Engineer: The target is an aryl-sulfate sulfotransferase from Hyphomicrobiales, possibly one domain of it.
Target sequence: MTSALKKRSAIIGGQKSSVSLEDDFWNAFVEIADARQMTLSDLLTAIDDKRRNGNLSSAVRVFVLQEVLAGRLGPKPAEPPPRRYRRVSASLDL
Starting nanobody, numbered sequentially along its chain: DVQLQASGGGSVQAGGSLRLSCVASQNLDDMVILGWYRQVPGSQRERVALIFDDYKSYAGSVEGRFTISRDNAKNSIYLQMNNLKPEDSAVYYCRATDDKIYWGQGTQVTVSS

Backbone model:
């Protein structure tokens, strides 16, 4: 597992911003964006609009943690299964 | 804008293999989310596989049988489908997610018993 941050630029709310996340957080974020049929920029914008404090990278980490705790992302116990998407999801259309 | 051209579908007996290809009109970088989806008439498209940078993910129903890959030199992604089953019959679509979500046209896969 790498702890190295990877910086990416995105247009968020009409302004250029950057987000730095470790690979595991980026990969989880990608899974969530794909499951919601959103671009990374759209999901980042939604997180930024809802969170008014802290930096954006921190808000994204918290968002990913909340998705995992809610059971919307993560491997099955007992054996390390391949990742899979839950059938029950809310659609975001942005 | 990115255009995607999917190909490689066809008819095959159960237990057989097919390889789908999808060629993009522009260079694909590591920040684009690429994937394969499939649709049976009367149902919504379901995700089959995705690739982002070095990360790959599969639907549970295809895990261990299907493999997604990319060849950046050819602006292409592939879906190797092994041990095909009749329930894999569908129209398969490739998808790229960058500034927008882009879809390819479908390619039909038919698996007979």
């Amino acid at each position: 597992m790498t702890s190295a941050l990877k910086k990416r630029s995105a247009i968020i709310g009409g302004q250029k911003s950057s987000v730095s996340l470790e690979d595991d957080f980026w990969n989880a974020f990608v899974e969530i964006a794909d499951a919601r049929q959103m671009t990374l920029s759209d999901l980042l914008t939604a997180i930024d609009d809802k969170r008014r404090n802290g930096n954006l990278s921190s808000a994204v980490r918290v968002f990913v943690l909340q998705e995992v705790l809610a059971g919307r992302l993560g491997p099955k116990p007992a054996e390390p299964p391949p990742r899979r998407y839950r059938r029950v999801s809310a659609s975001l259309d942005l | 804008d990115v255009q995607l051209q999917a190909s490689g579908g066809g008819s095959v007996q159960a237990g057989g293999s097919l390889r789908l290809s999808c060629v993009a009109s522009q260079n694909l970088d590591d920040m684009v989310i690429l994937g394969w989806y499939r649709q049976v008439p009367g149902s919504q498209r379901e995700r089959v596989a995705l690739i982002f940078d070095d990360y790959k993910s599969y639907a549970g129903s295809v895990e261990g049988r299907f493999t997604i890959s990319r060849d950046n030199a050819k602006n292409s992604i592939y879906l190797q489908m092994n041990n095909l089953k009749p329930e894999d019959s569908a129209v398969y679509y490739c998808r790229a997610t960058d500034d927008k979500i882009y879809w390819g046209q479908g390619t039909q896969v038919t698996v007979s018993s």
Everything discussed here, structures and outcomes alike, is computed; no assay has measured any of it.
Trial 1 is p.Lys100Leu, in CDR3 of the binder. How does it compare with the starting design?

Analyst: It is strongly disfavored by the calculation, so the starting design stays the current lead. Before the change, Lys100 makes only slight contact with the target's Thr39. With Leu100, the model no longer settles on a reliable placement, so there are no new contacts to interpret. Losing such a small contact doesn't explain so large a drop. The change does swap a charged, water-loving side chain for a greasy one, but that alone is not an explanation.

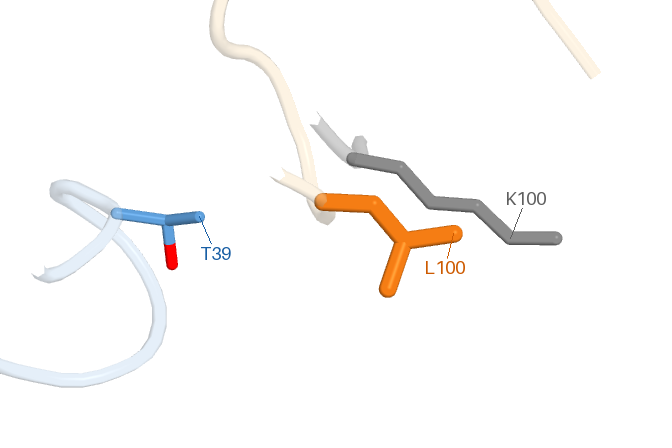
Close-up of p.Lys100Leu, with the old side chain in gray, the new one in orange and the target's Thr39 in blue. Dashes in these pictures mark polar contacts in a single prediction; the description keeps to bonds found in a majority of the models.

Engineer: Trial 2 keeps that leucine and adds a neighbor: p.Asp99Thr with p.Lys100Leu, both in CDR3. What happens?

Analyst: Predicted affinity is again far lower than the current lead's, and neither change is kept. Asp99, like Lys100, only grazes the target's Thr39 in the lead. The pair removes one negative and one positive charge, and the model again finds no dependable placement. The contacts don't say why, and the pair alone can't show what Thr99 does by itself.

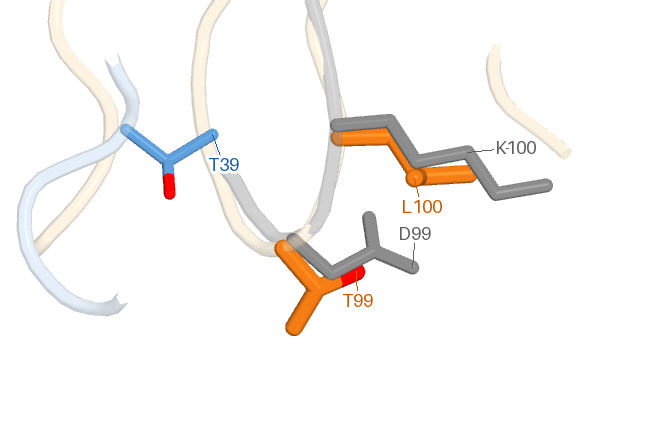
Close-up of p.Asp99Thr and p.Lys100Leu laid onto the earlier design's pose, with the target's Thr39.

Engineer: Trial 3 is p.Ile101Phe, near the end of CDR3. Does the larger ring matter?

Analyst: It leaves predicted binding about where it was, so the lead stands. Ile101 rests against the target's Gln37; Phe101 reaches Gln37, Met38 and Thr39. The binder also shifts, however. Phe52 in CDR2 picks up Asn27 but gives up Arg8 and Leu40, and Met31 in CDR1 loses Arg8. A plausible reading is that the contacts gained by the bigger side chain are offset by those lost elsewhere.

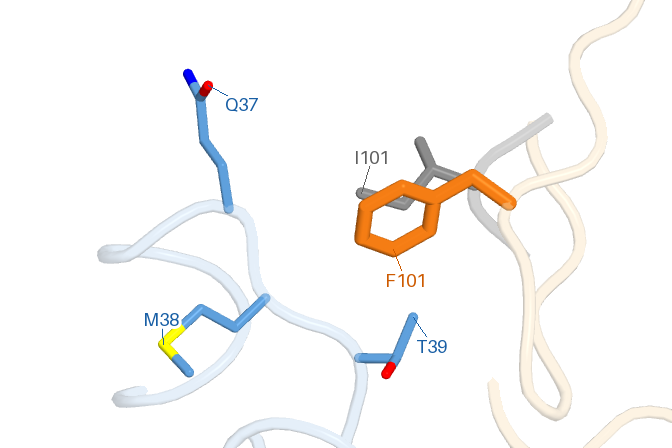
Close-up of p.Ile101Phe, with the target's Gln37, Met38 and Thr39.

Engineer: Trial 4 combines p.Val32Asp in CDR1 with p.Phe52Tyr in CDR2. How does the pair do?

Analyst: The pair is predicted to improve binding, and both changes are carried forward into a new current lead. Val32 had no steady contact with the target, whereas Asp32 now sits against Leu40. Phe52 had lain against Arg8, Val30 and Leu40. Tyr52 keeps Val30 and Leu40, exchanges Arg8 for Trp26, and adds a hydrogen bond to Trp26. The pose moves too, and Met31 loses its contact with Arg8. Tyrosine can offer both an aromatic face and a polar group, which may suit this mixed surface, but the trial can't divide the credit between the two changes.

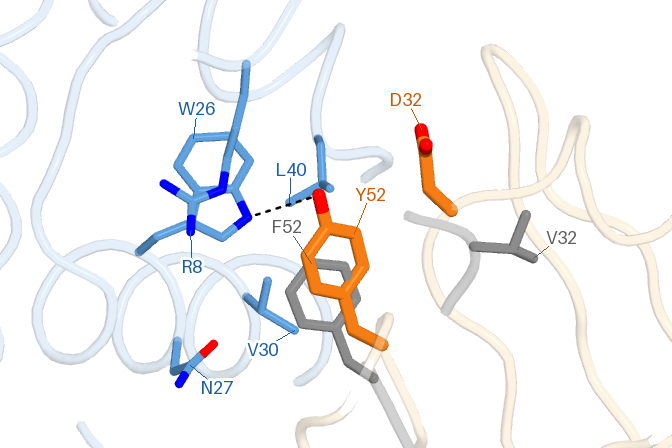
Close-up of p.Phe52Tyr and p.Val32Asp, with the target's Arg8, Trp26, Asn27, Val30 and Leu40.

Engineer: Trial 5 is p.Leu50Thr, at the start of CDR2. What does the smaller, more polar residue do?

Analyst: It is predicted to impair binding severely, and Leu50 stays. In the lead, Leu50 lies against the target's Asp34. Once threonine replaces it, the model can't place the binder with any confidence. This is a single change, so the loss belongs to position 50. Threonine's smaller greasy surface probably fills this spot less well, though without a reliable pose that remains an inference.

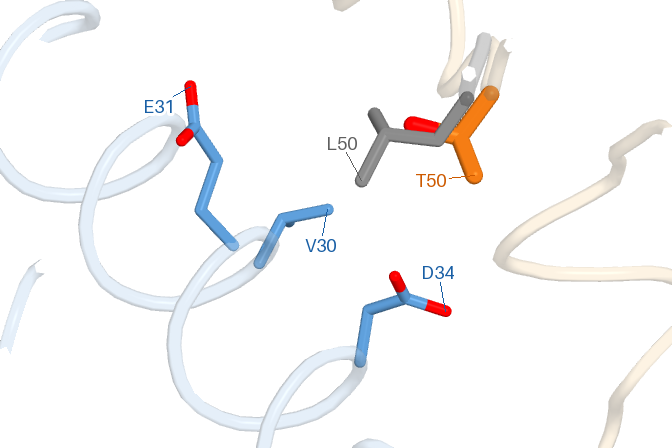
Close-up of p.Leu50Thr, with the target's Val30, Glu31 and Asp34.

Engineer: Trial 6 changes the same position differently, p.Leu50Ile, together with p.Tyr55Trp, also in CDR2. Where does that land?

Analyst: Level with the current lead, so neither change is adopted. Ile50 keeps the contact with Asp34, as might be expected from a greasy side chain of the same size. Tyr55 touches Asn27 and Glu31 and hydrogen-bonds to Glu31. Trp55 still touches both and adds Val30, but the hydrogen bond is gone, as is the one between Tyr52 and Trp26. Extra aromatic surface may be making up for the lost polar contacts.

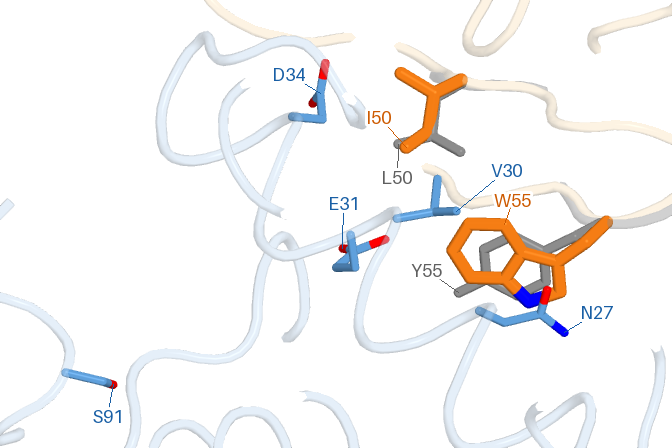
Close-up of p.Tyr55Trp and p.Leu50Ile, with the target's Asn27, Val30, Glu31, Asp34 and Ser91.

Engineer: Trial 7 is p.Tyr55Asn in CDR2 with p.Ile101Lys in CDR3. Can position 55 do without its ring?

Analyst: The double change is heavily disfavored by the calculation, and the lead is unchanged. Tyr55 was supplying its contacts with Asn27 and Glu31, while Ile101 in this lead leans on Thr39. With Asn55 and Lys101, no trustworthy pose emerges. Asparagine is polar but has no aromatic ring, which may cost the contact surface at 55. Lysine also puts a charge where a greasy residue was, so the blame can't be assigned from this trial.

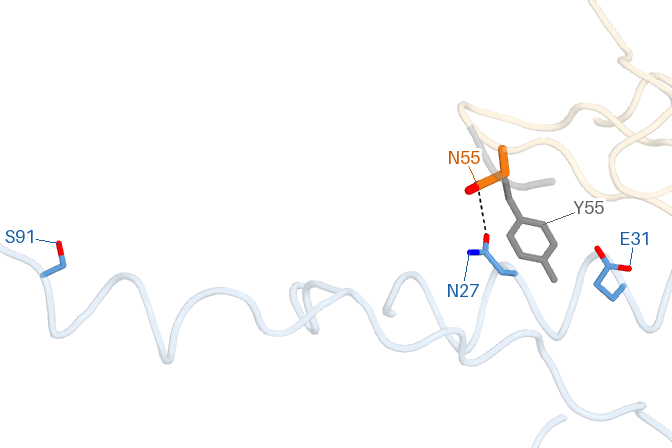
Close-up of p.Tyr55Asn, with the target's Asn27, Glu31 and Ser91.

Engineer: Trial 8 goes to CDR3 for p.Arg95Val and p.Asp99Gln. What is the effect?

Analyst: Predicted affinity is much lower, and both changes are dropped. Arg95 forms a salt bridge with the target's Asp34; Asp99 has only a glancing contact with Thr39. Valine carries no charge and can't form that salt bridge, which is the likelier source of the damage. Still, the changes were made together and the model gives no firm pose, so Gln99 can't be cleared.

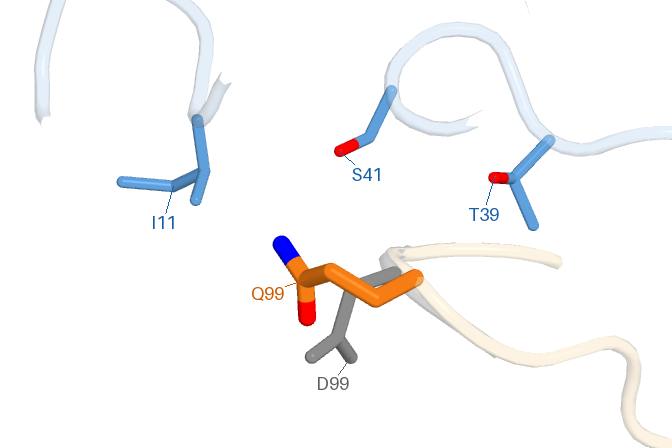
Close-up of p.Asp99Gln laid onto the earlier design's pose, with the target's Ile11, Thr39 and Ser41.

Engineer: Trial 9 stays in CDR3 with p.Asp98Glu and p.Ile101Ser. Does the interface notice?

Analyst: Hardly: the prediction is about equal to the current lead, which is retained. Glu98 keeps the same negative charge and the same slight touch on Thr39 that Asp98 had. Ser101 is smaller than isoleucine and loses most of the contact with Thr39, while framework residue Tyr37 gains contact with Asp34. The contact at 101 seems to contribute little here.

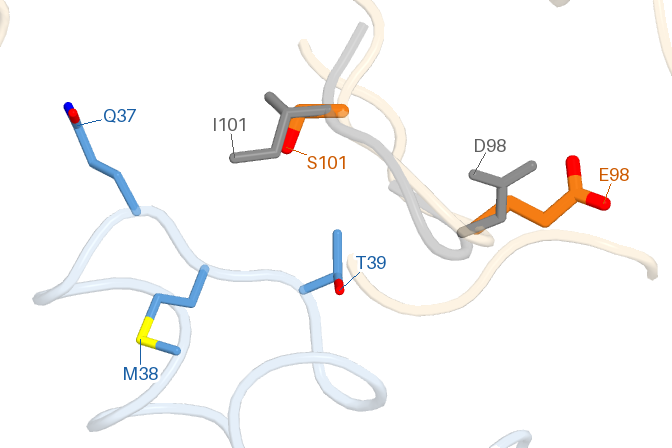
Close-up of p.Ile101Ser and p.Asp98Glu, with the target's Gln37, Met38 and Thr39.

Engineer: Trial 10 tests p.Asp99Thr alone, now on the lead with Asp32 and Tyr52. What does it do there?

Analyst: The modelled interface improves, and Thr99 joins the current lead. Asp99 had merely brushed Thr39; Thr99 instead rests against the target's Ile11. Threonine is uncharged and partly greasy, so it is probably a better neighbor for isoleucine than a charged aspartate. As the only change, it earns the credit in this background.

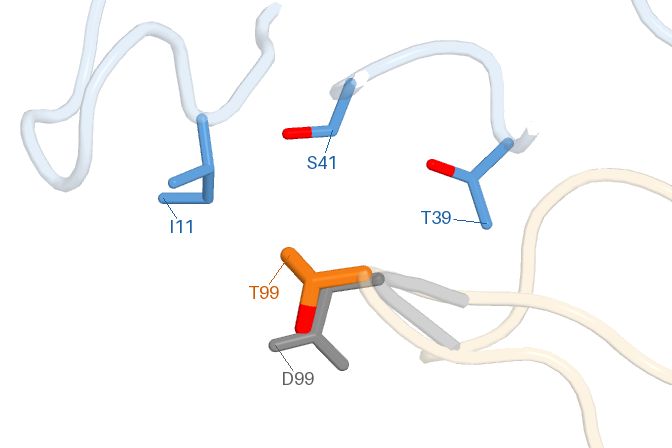
Close-up of p.Asp99Thr, with the target's Ile11, Thr39 and Ser41.

Engineer: Trial 11 returns position 52 to its starting residue with p.Tyr52Phe, and brings back p.Lys100Leu. How does this combination compare?

Analyst: Predicted affinity is higher, and both changes are carried forward. Phe52 gives up the hydrogen bond to Trp26 but still touches Trp26, Val30 and Leu40, and it regains Arg8. Leu100 makes the same faint contact with Thr39 as Lys100 did. Elsewhere, Asp32 and Asp53 both gain salt bridges with Arg8, and those opposite charges may account for part of the gain.
There is also a useful comparison. This lead differs from the failed design of trial 2 only by having Asp32 instead of Val32. In the predictions, then, Asp32 is what separates a poor design from a good one when Thr99 and Leu100 are present.

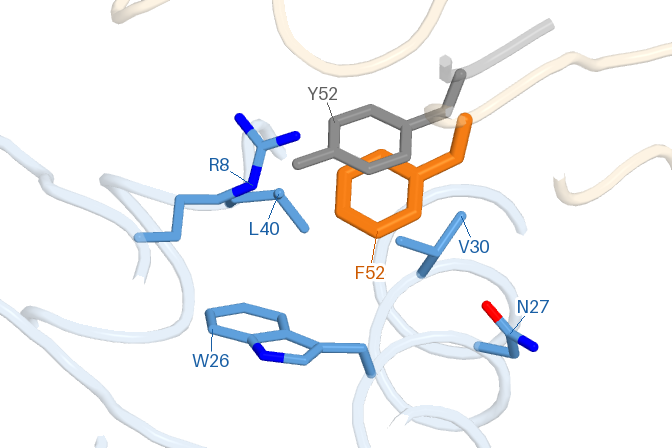
Close-up of p.Tyr52Phe, with the target's Arg8, Trp26, Asn27, Val30 and Leu40.

Engineer: Trial 12 puts in two large rings, p.Leu50Tyr in CDR2 and p.Thr99Trp in CDR3. Is there room?

Analyst: The predictions suggest not: the pair is expected to bind far worse, and the lead holds. Leu50 now touches both Val30 and Asp34, and Thr99 touches Ile11. With both replaced by bulky aromatics, no convincing pose is found. Crowding is a reasonable suspicion, but the trial doesn't show which ring is at fault.

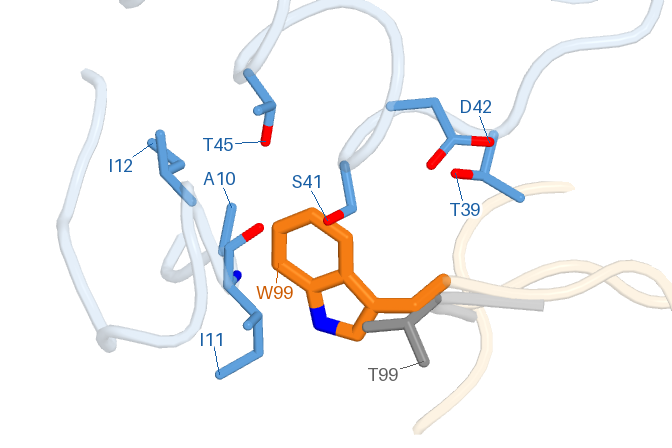
Close-up of p.Thr99Trp laid onto the earlier design's pose, with the target's Ala10, Ile11, Ile12, Thr39, Ser41, Asp42 and Thr45.

Engineer: Trial 13 is p.Tyr55Ala by itself. What does position 55 contribute?

Analyst: A great deal, by this prediction: binding is computed to be far weaker, and Tyr55 remains. Ala55 has only a trace of contact with Asn27, and both the packing and the hydrogen bond to Glu31 vanish. The pose also shifts. Phe52 gains Asn27 and Asp53 gains a hydrogen bond to Trp26, but Asp32 loses its salt bridge with Arg8, Leu50 loses Val30 and Phe52 loses Arg8. Alanine is probably too small to replace the tyrosine's contacts.

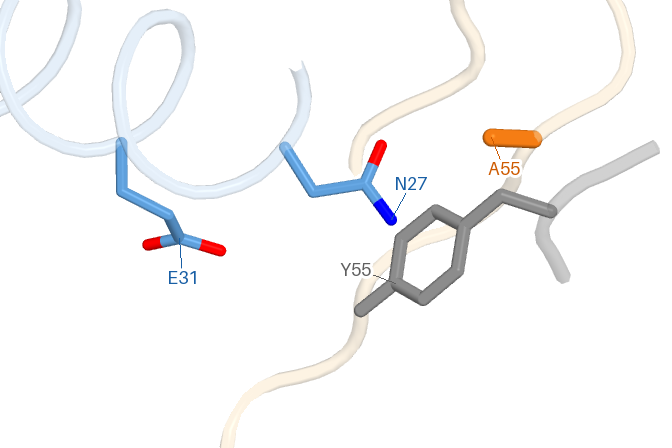
Close-up of p.Tyr55Ala, with the target's Asn27 and Glu31.

Engineer: Trial 14 makes two CDR2 changes, p.Phe52Leu and p.Tyr55His. Are these milder replacements accepted?

Analyst: No, predicted affinity falls sharply and the lead is kept. Phe52 spans Arg8, Trp26, Val30 and Leu40, and Tyr55 covers Asn27 and Glu31. Leucine is greasy but has no ring, and histidine's ring is smaller and more polar than tyrosine's. Less aromatic surface at both places could explain the drop, but no clear pose is available and the two effects can't be separated.

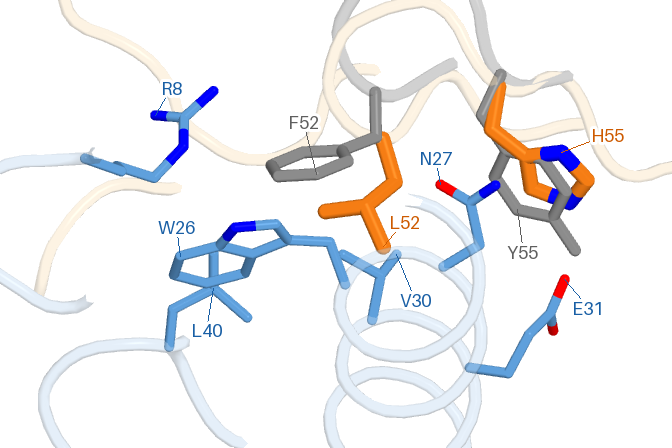
Close-up of p.Phe52Leu and p.Tyr55His laid onto the earlier design's pose, with the target's Arg8, Trp26, Asn27, Val30, Glu31 and Leu40.

Engineer: Trial 15 pairs p.Asp32Gly in CDR1 with p.Tyr55Ser in CDR2. What is the result?

Analyst: The modelled interface deteriorates badly, and neither change is kept. Asp32 has a salt bridge with Arg8 and contact with Leu40; glycine has no side chain to provide either. Serine keeps a hydroxyl at 55 but loses the ring. Both losses plausibly hurt, though the binder's placement is too uncertain to weigh them.

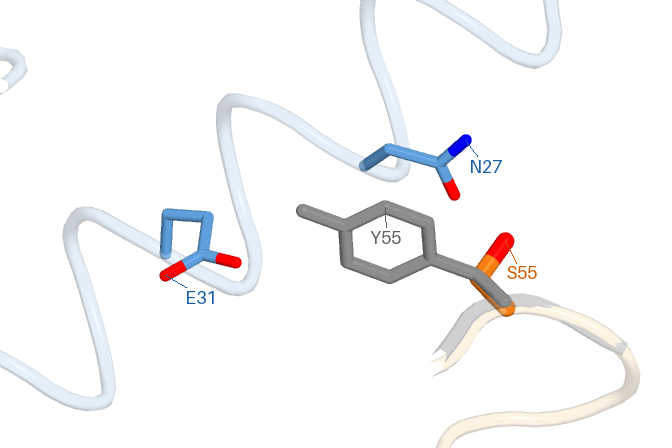
Close-up of p.Tyr55Ser laid onto the earlier design's pose, with the target's Asn27 and Glu31.

Engineer: Trial 16 is p.Ser57Tyr, late in CDR2. Does a larger hydroxyl-bearing residue work?

Analyst: It is predicted to impair binding by a wide margin, so Ser57 stays. Serine hydrogen-bonds to the target's Glu31. Tyrosine also carries a hydroxyl, so its much greater size is the likelier problem. The model offers no reliable pose to confirm that.

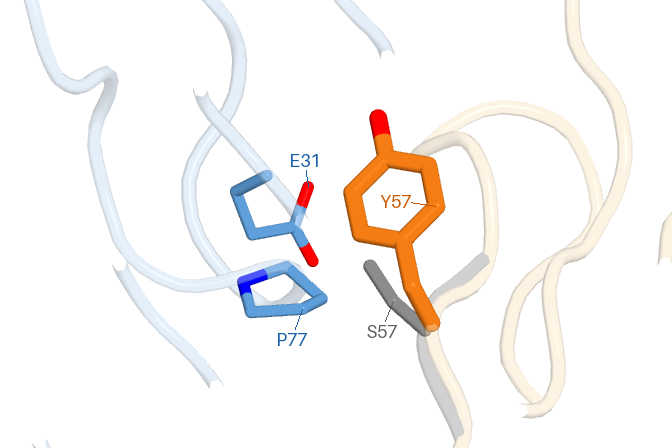
Close-up of p.Ser57Tyr laid onto the earlier design's pose, with the target's Glu31 and Pro77.

Engineer: Trial 17 uses p.Ser57Asn with its neighbor, p.Tyr58Glu. How does this pair fare?

Analyst: Much worse than the current lead, by prediction, so both are left out. Asn57 only skims Glu31, and serine's hydrogen bond is missing. Position 58 has no steady contact with the target before or after. The lost hydrogen bond fits the result, but the added negative charge at 58 could matter as well, and the trial doesn't separate them.

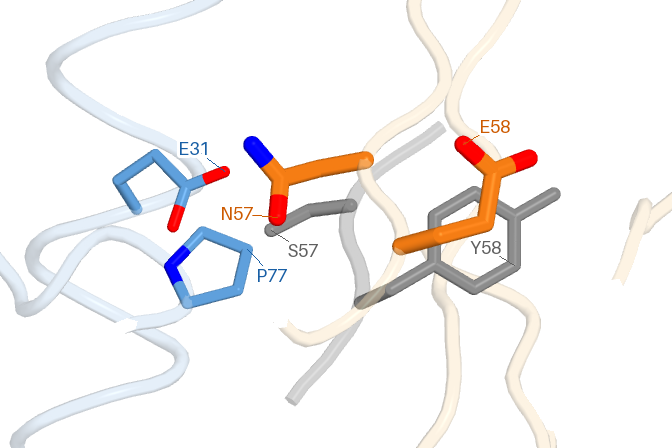
Close-up of p.Ser57Asn and p.Tyr58Glu, with the target's Glu31 and Pro77.

Engineer: Which design stands at the end, and how does it differ from the start?

Analyst: The lead from trial 11 is the overall best, predicted to be far better than the starting design, with moderate confidence in its modelled interface. Its net changes are p.Val32Asp, p.Asp99Thr and p.Lys100Leu; position 52 is back to phenylalanine.
Final design: DVQLQASGGGSVQAGGSLRLSCVASQNLDDMDILGWYRQVPGSQRERVALIFDDYKSYAGSVEGRFTISRDNAKNSIYLQMNNLKPEDSAVYYCRATDTLIYWGQGTQVTVSS

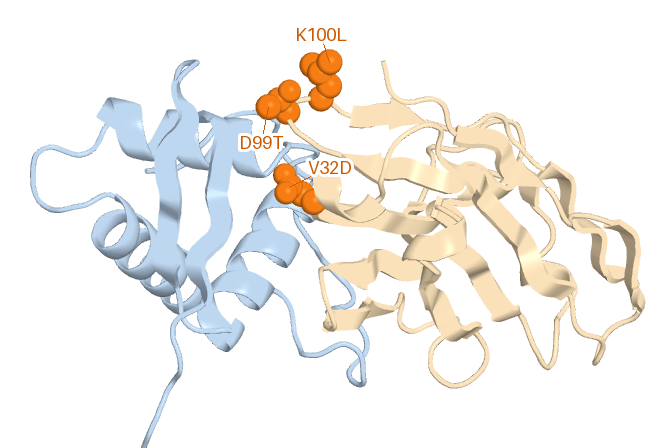
The whole final complex, with the target in pale blue, the binder in pale orange and the side chains that differ from the start as orange spheres.

Engineer: What does this target want from a binder?

Analyst: The predictions favor a binder that matches both the charged and the greasy parts of the site. Near the target's Lys6 and Arg8, they favor acids: Asp32 and Asp53 form salt bridges there. Asp32 has the stronger support, because it rescues the Thr99 and Leu100 combination. Near Glu31 and Asp34, Arg47 and Arg95 supply positive charge. Replacing Arg95 with valine coincides with a large loss, although Gln99 came with it; Arg47 and Asp53 were never varied.

Over Trp26, Val30 and Leu40, position 52 suits an aromatic residue. Phenylalanine and tyrosine both appear in successful leads, while leucine fails alongside His55. Ile33 also touches Val30 and Leu40 but is untested. Position 55 calls for a large aromatic: tyrosine works, tryptophan holds level alongside Ile50, and alanine fails on its own. Asparagine, histidine and serine fail there too, each with a second change.

Position 50 prefers a greasy, branched side chain such as leucine, or possibly isoleucine; threonine fails alone and tyrosine fails beside Trp99. Position 57 favors small serine, which bonds to Glu31. Tyrosine is clearly disfavored there, and asparagine is doubtful.

In CDR3, Thr99 suits Ile11, while Leu100 depends on its surroundings and should not be transplanted alone. Position 101 looks forgiving: phenylalanine makes no real difference, nor does serine alongside Glu98, though lysine remains in doubt. The main things to avoid are shrinking Tyr55, putting bulk at 57, and giving up charges that face an opposite charge on the target.